Redesigning a minibinder for a DUF2442 domain-containing protein

The target was a DUF2442 domain-containing protein from Bacillota.

Target sequence: MIPRIRDIKTKDDYTLIVFFENDKVKEYNVKKLIKQNKNFEILKDKIIFNMVKVDPGGYGISWNDNIDLSEYELWINGKEIE

Starting minibinder: SLLEALLHHLDTAIDVIRKALAAGIAREMKEEIITAIKYAIKAMQQNGIDTTEISALLKELKERFSEETLRKILSMLEAAFEKYLKIYEAQ

Co-folded model of the target and the binder:
Amino acid sequence: MIPRIRDIKTKDDYTLIVFFENDKVKEYNVKKLIKQNKNFEILKDKIIFNMVKVDPGGYGISWNDNIDLSEYELWINGKEIE
Amino acid sequence: SLLEALLHHLDTAIDVIRKALAAGIAREMKEEIITAIKYAIKAMQQNGIDTTEISALLKELKERFSEETLRKILSMLEAAFEKYLKIYEAQ
């Protein structure tokens, strides 16, 4: 069962800290996406990268209308911090 | 896999729409429902599925949040889920 996202924070180096509603915390680094996907290239700008928000319902996170990551992606491919 | 992600996002969107319809749709649920449908459509696109019709229905839903449009979207998501679940289980 994939948990919804409760909160999102960022840290250097282009790392998301994802707080899930089941109290698990995972890290997800976006450097590969920035290199491989043109839509993500603007996240090279740290100010833009740090503006990420949790989507309504916790089904994902978004930087804008075109750049998002689902709770599925973050859960399956994130690395647990504890 | 892309197919497992598709099934997850289809199931998630179906579940939230069914709950909303059963409870009587409320304006507070609009953005949550739209977001779940958005991720289902994105997963369909990643699997090479034509999303022209369902994307138009999502646009309609954003402009006028109606039970009629939600039921049309639900029907399409349910059909896709049934089809791709059978494909997944046959492997």
């Amino acid at each position: 069962m994939i948990p919804r996202i409760r909160d999102i924070k960022t840290k250097d180096d282009y790392t998301l800290i994802v707080f899930f509603e089941n109290d698990k915390v995972k890290e997800y680094n976006v450097k590969k996406l920035i290199k491989q996907n043109k839509n993500f290239e603007i996240l090279k700008d740290k100010i833009i990268f740090n503006m990420v928000k949790v989507d309504p319902g916790g089904y994902g996170i978004s930087w804008n209308d075109n750049i998002d990551l689902s709770e599925y992606e973050l859960w399956i491919n994130g690395k647990e911090i504890e | 896999s892309l197919l497992e992600a598709l099934l997850h996002h289809l199931d998630t969107a179906i579940d939230v729409i069914r709950k909303a319809l059963a409870a009587g749709i409320a304006r507070e649920m609009k953005e949550e429902i739209i977001t779940a449908i958005k991720y289902a459509i994105k997963a369909m696109q990643q699997n090479g599925i034509d999303t022209t019709e369902i994307s138009a229905l999502l646009k309609e839903l954003k402009e006028r949040f109606s039970e009629e449009t939600l039921r049309k979207i639900l029907s399409m998501l349910e059909a896709a889920f049934e089809k791709y679940l059978k494909i997944y289980e046959a492997q």

All structures and outcomes here are computer predictions and have not been tested in the lab.

The first mutant combined His9Gln and Tyr39Thr, and due to this pair the predicted interaction was severely undermined. In the starting binder, His9 on helix 1 only grazed the target. Tyr39 on helix 2 lay against the target's Tyr59, Gly60, Asp68, Leu69 and Ser70, with hydrogen bonds to Asp55 and the Leu69 backbone. The mutant could not be placed reliably on the target. Threonine is too short to cover that surface, which makes it the likelier culprit, though the replacements were not separated.

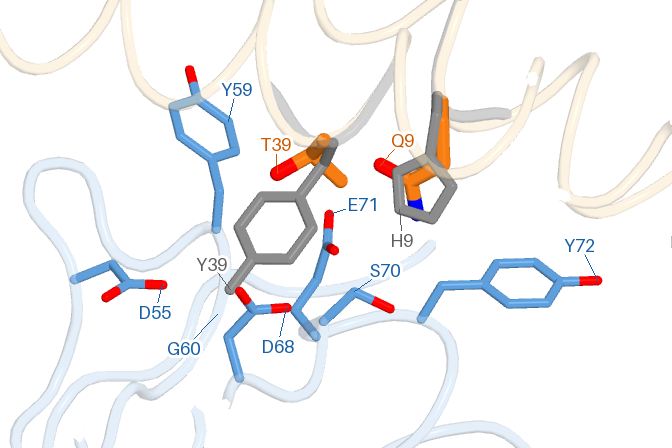
Tyr39Thr and His9Gln, laid onto the earlier pose near target Asp55, Tyr59, Asp68 and Ser70, with old side chains gray, new ones orange and target residues blue. These views use one predicted model apiece and draw its polar contacts as dashes; the description keeps to bonds found in a majority of the models.

The Thr35Ser mutant was expected to bind more avidly than the starting design. Thr35, on helix 2, had pressed against the target's Asp55 and Tyr59, whereas serine, one methyl group smaller, only brushed them and Pro56. Elsewhere, binder Lys38 gained a salt bridge to target Asp55, and binder His9 a hydrogen bond to target Ser70. Binder Tyr39 rested more closely on that aspartate but lost its backbone hydrogen bond to target Leu69. Removing the methyl may have let the helices settle more comfortably. This became the best design so far.

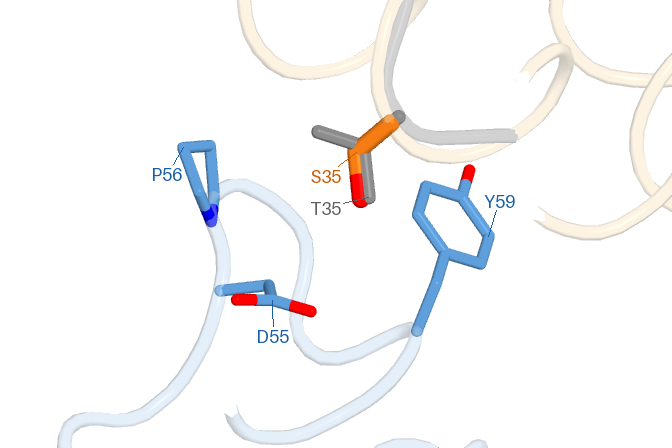
Thr35Ser beside target Asp55, Pro56 and Tyr59.

For Thr12Glu with Ser35Gly, the takeaway was that predicted binding deteriorated sharply. Like the threonine before it, Glu12 on helix 1 leaned on the target's Tyr59, but it also brought a negative charge close to the target's Glu71. Gly35 kept only a faint touch with that tyrosine, and binder His9 lost its hydrogen bond. Charge repulsion and glycine's tendency to loosen helices were both plausible causes, and Ser35 stayed.

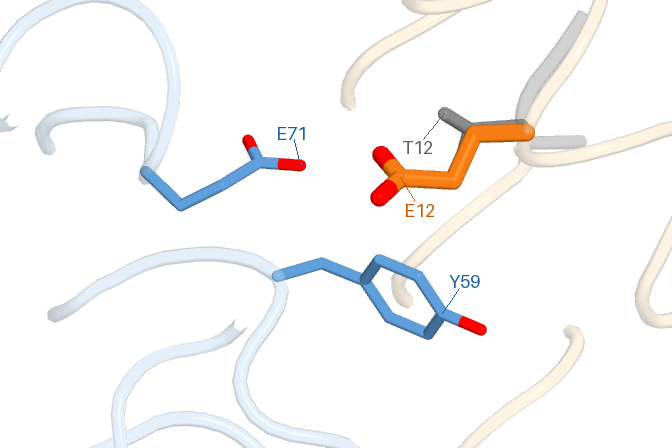
Thr12Glu near target Tyr59 and Glu71.

With Gln46Arg, the modelled interaction was essentially undisturbed, and the replacement was not kept. Neither side chain at this helix 2 position made lasting contact with the target. Binder Glu32 did shift toward target Pro56, giving up a salt bridge to Arg4 and its contacts with Tyr59, including a hydrogen bond. That hinted that these links were dispensable.

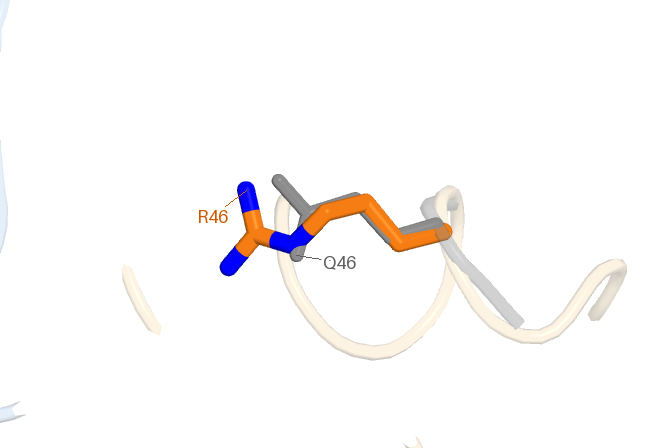
Gln46Arg, with no target residue close enough to show.

The Arg27Gln mutant was predicted to bind much as the best design so far did. Both side chains at this helix 2 site stayed clear of the target, so removing the positive charge broke no interface contact. Arginine stayed.

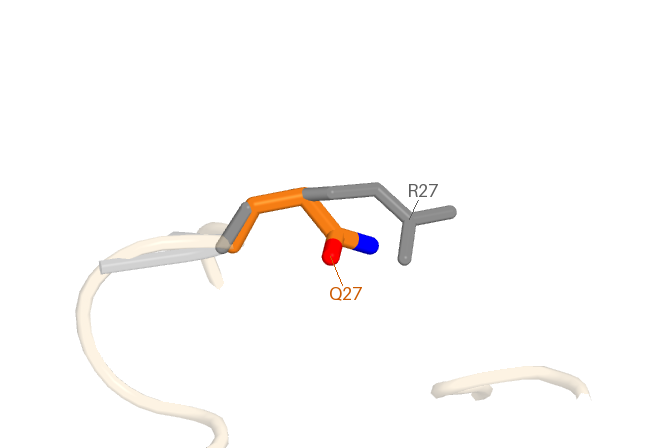
Arg27Gln, with no target residue nearby.

The takeaway for Ser35Asp was that computed binding deteriorated badly. Where serine had sat lightly, aspartate pushed against the target's Asp55, putting like charges side by side, and binder Tyr39 lost contact with target Leu69. Repulsion from this acidic patch was the natural reading, and the replacement was dropped.

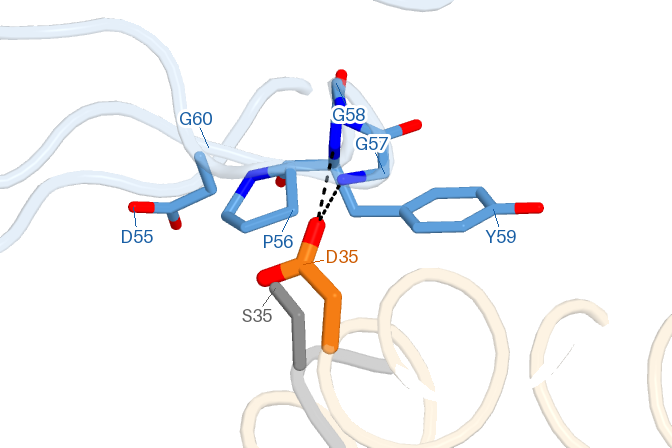
Ser35Asp beside target Asp55, Pro56 and Tyr59.

Due to Ile25Thr and Glu31Leu together, the predicted interaction was reinforced. Both sit on helix 2, where position 25 stayed off the target before and after. Leu31 rested on the target's Pro56 as glutamate had, and a nonpolar side chain plausibly suits a proline ring better, although neither replacement was tested alone. Binder Glu32 again traded the target's Arg4 and Tyr59 for Pro56. Both replacements were carried into the best design so far.

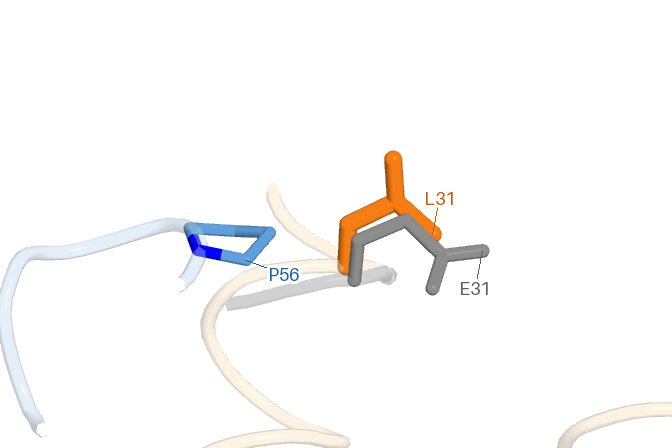
Glu31Leu next to target Pro56.

Arg27Gln came up again on this new background, and the mutant was expected to bind about as well as the best design so far. The position still lay outside the interface with either side chain, and arginine was retained.

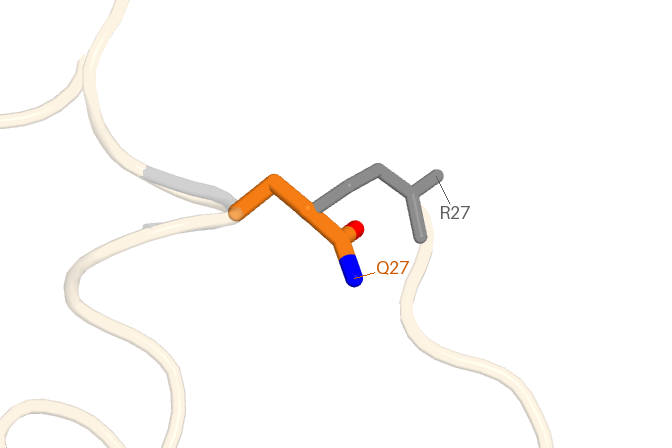
Arg27Gln on the updated binder, with no target residue nearby.

For Glu89Lys, predicted binding held steady. This reversed a charge near the end of helix 4, where neither glutamate nor lysine engaged the target. It was not kept.

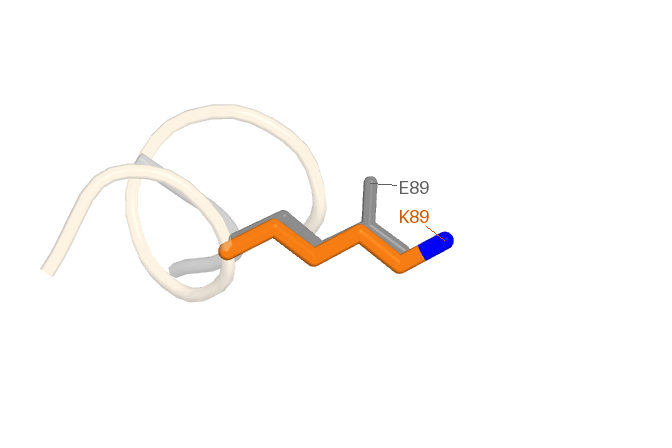
Glu89Lys, with no target residue in range.

Due to Tyr84Glu, the modelled interaction was reinforced. This helix 4 position had no persistent contact with the target as either tyrosine or glutamate, so the contacts did not explain the gain. An effect on the binder's own fold was possible but unproven. The mutant became the best design so far.

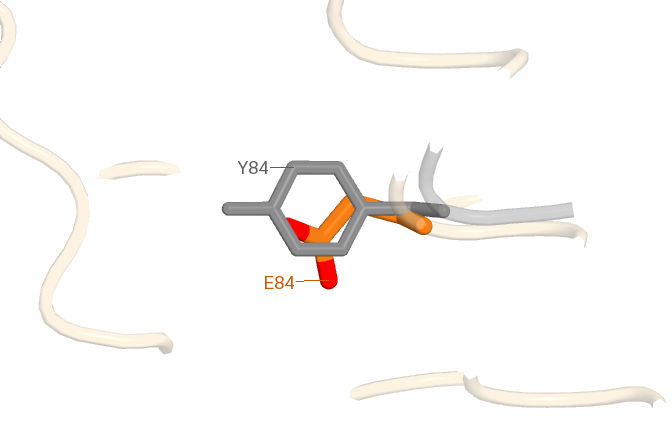
Tyr84Glu, with no target residue close enough to show.

The Glu4Ser and Leu31Phe double mutant was predicted to bind about as avidly as the best design so far. On helix 1, serine skimmed the target's Tyr72 just as glutamate had, while Phe31 took over leucine's place against the target's Pro56. The larger ring brought no evident benefit in this pairing, and neither replacement was kept.

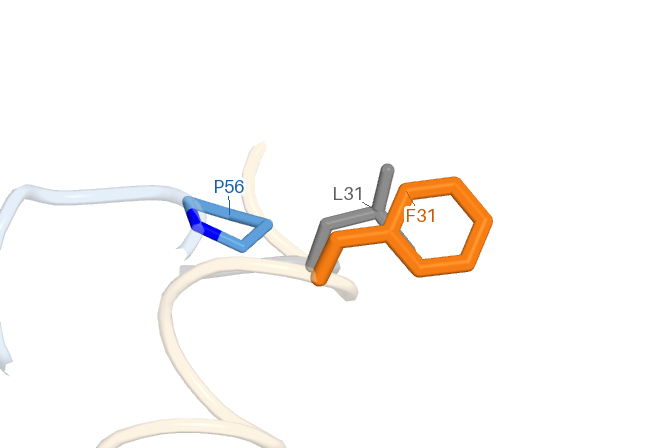
Leu31Phe next to target Pro56.

The takeaway for Ala36Tyr was that predicted binding fell steeply. Ala36, on helix 2, sat against the target's Tyr59. The new tyrosine kept that contact and even added a hydrogen bond to the target's Glu71. A bulky ring probably crowded a space suited to a methyl group, at a cost the hydrogen bond could not repay. Alanine stayed.

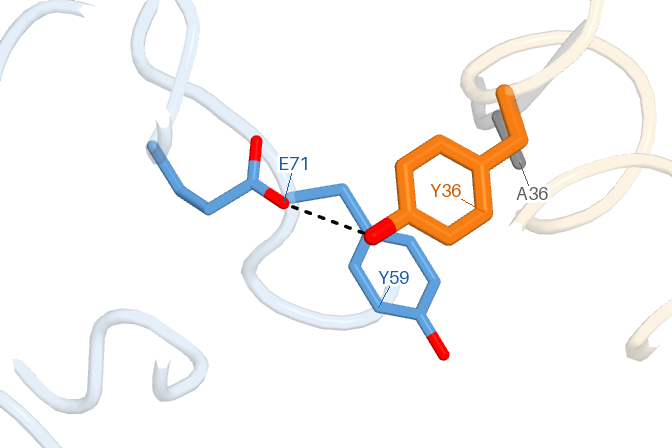
Ala36Tyr near target Tyr59 and Glu71.

Glu4Ile left the computed interaction undisturbed. Isoleucine, like glutamate, made only glancing contact with the target's Tyr72, so a greasier side chain apparently found little to grip at this edge. It was not adopted.

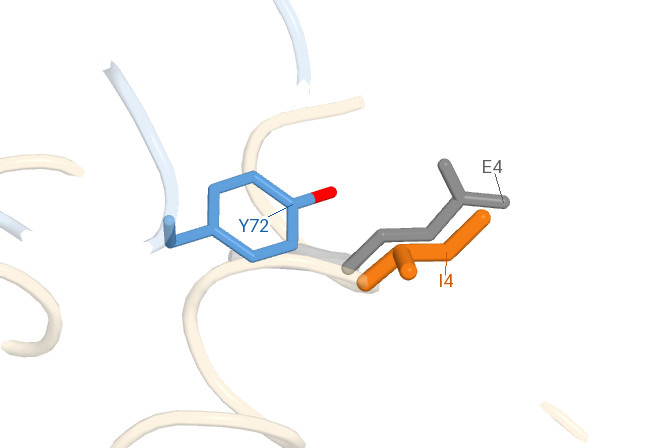
Glu4Ile near target Tyr72.

The Tyr39Leu mutant was expected to bind less avidly than the best design so far. By then, binder Tyr39 covered the target's Asp55, Tyr59, Gly60, Asp68, Leu69 and Ser70, and hydrogen bonded to Asp55 and the Ile61 backbone. Leucine reached only Tyr59 and Ser70. Binder Lys38 also lost its salt bridge to target Asp55, and binder Lys42 fitted less snugly against target Asp68. Hydrophobicity alone seemed a poor substitute for a broad, flat ring, and tyrosine stayed.

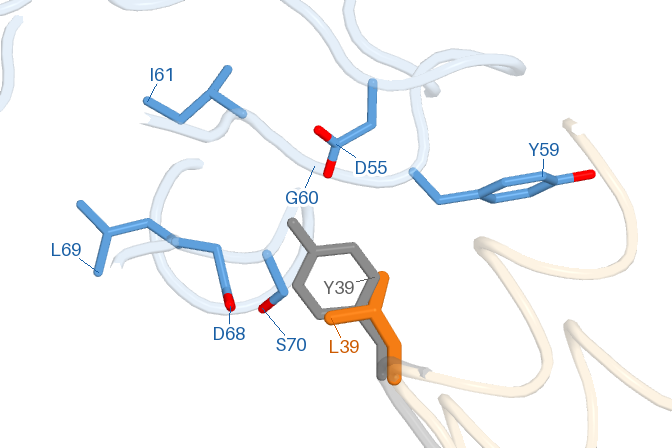
Tyr39Leu among target Asp55, Tyr59, Ile61, Asp68 and Ser70.

For Glu32Ala with Tyr39Phe, the takeaway was that predicted binding held steady. On helix 2, Ala32 only brushed the target's Pro56 and Gly57, where glutamate had rested, along with Tyr59. Phe39 lost both of tyrosine's hydrogen bonds but covered most of the same surface. Meanwhile binder Val16 met target Tyr59, and binder Ser35 hydrogen bonded to target Asp55. The ring therefore appeared to matter more than its hydroxyl, though these new contacts may have compensated. The pair was not kept.

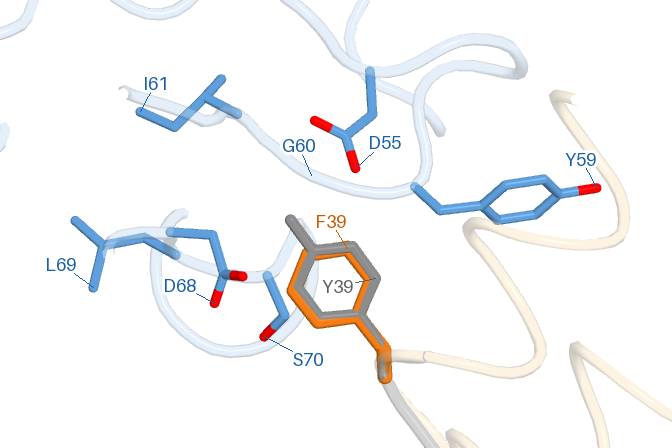
Tyr39Phe among target Asp55, Tyr59, Ile61, Asp68 and Ser70.

With Glu4Lys and Glu32Lys, the modelled interaction was again little changed. Lys4 still just skimmed the target's Tyr72, and Lys32 lay along the target's Pro56 and Gly57 as glutamate had. Charge seemed to count for little at these sites, and both glutamates stayed.

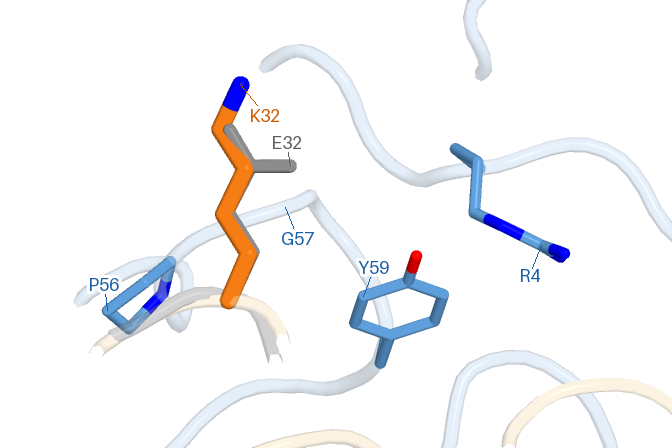
Glu32Lys near target Arg4, Pro56, Gly57 and Tyr59.

The His8Lys mutant was predicted to bind less avidly than the best design so far. His8, on helix 1, nestled against the target's Ile2, Glu71 and Tyr72 and hydrogen bonded to Glu71. Lysine kept Ile2 and Tyr72 but lost Glu71, despite carrying the opposite charge. Histidine's compact ring probably placed its hydrogen bonding group better than a flexible chain could, and it was retained.

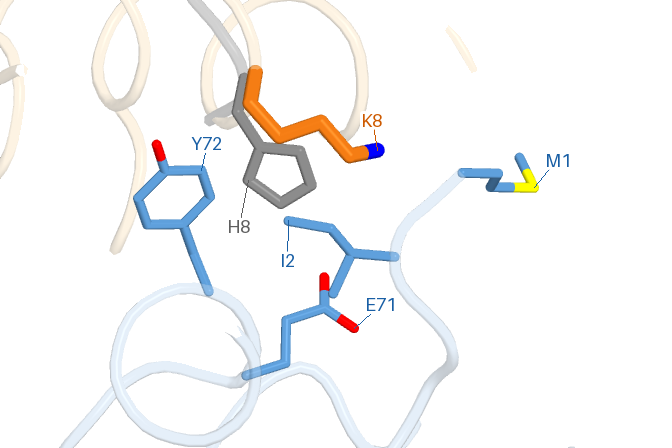
His8Lys near target Ile2, Glu71 and Tyr72.

The best design overall carried Ile25Thr, Glu31Leu, Thr35Ser and Tyr84Glu. It was predicted to bind far better than the starting design, with a confidently modelled interface.

Final minibinder: SLLEALLHHLDTAIDVIRKALAAGTAREMKLEIISAIKYAIKAMQQNGIDTTEISALLKELKERFSEETLRKILSMLEAAFEKELKIYEAQ

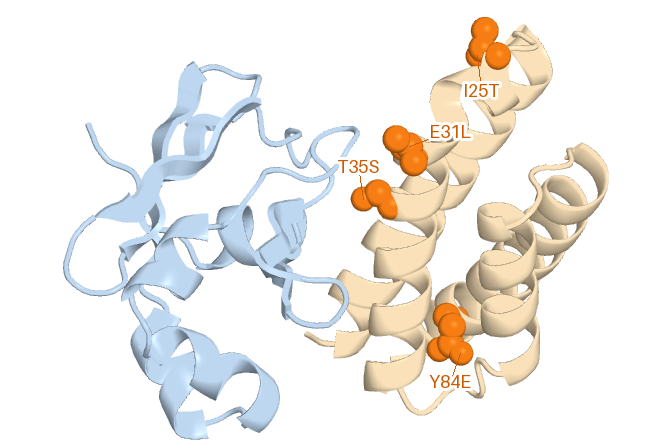
The final complex, with the target pale blue, the binder pale orange and side chains that differ from the start as orange spheres.

The predictions favored a binder with an aromatic ring at position 39, spread across the target's Tyr59, Gly60 and Asp68 to Ser70. Tyrosine served, and phenylalanine was tolerated in a double mutant. Beside it, they favored a small, neutral serine at 35 and a small alanine at 36. The best design also used Lys38 and Lys42 to meet the target's acidic Asp55 and Asp68, though neither lysine was varied, and Leu31 to cover target Pro56. On helix 1, histidine was preferred to lysine at 8, against the target's Ile2, Glu71 and Tyr72. Binder Ala5, His9 and Thr12 completed that face, meeting target Tyr72, Ser70 and Tyr59 respectively.

Binder positions 4, 27, 32, 46 and 89 tolerated the replacements tried, while glutamate at 84 was favored for reasons the interface did not reveal. The predictions argued against a smaller, nonaromatic side chain at 39, bulk at 36, and negative charge facing the target's acids, clearly at 35 and possibly at 12.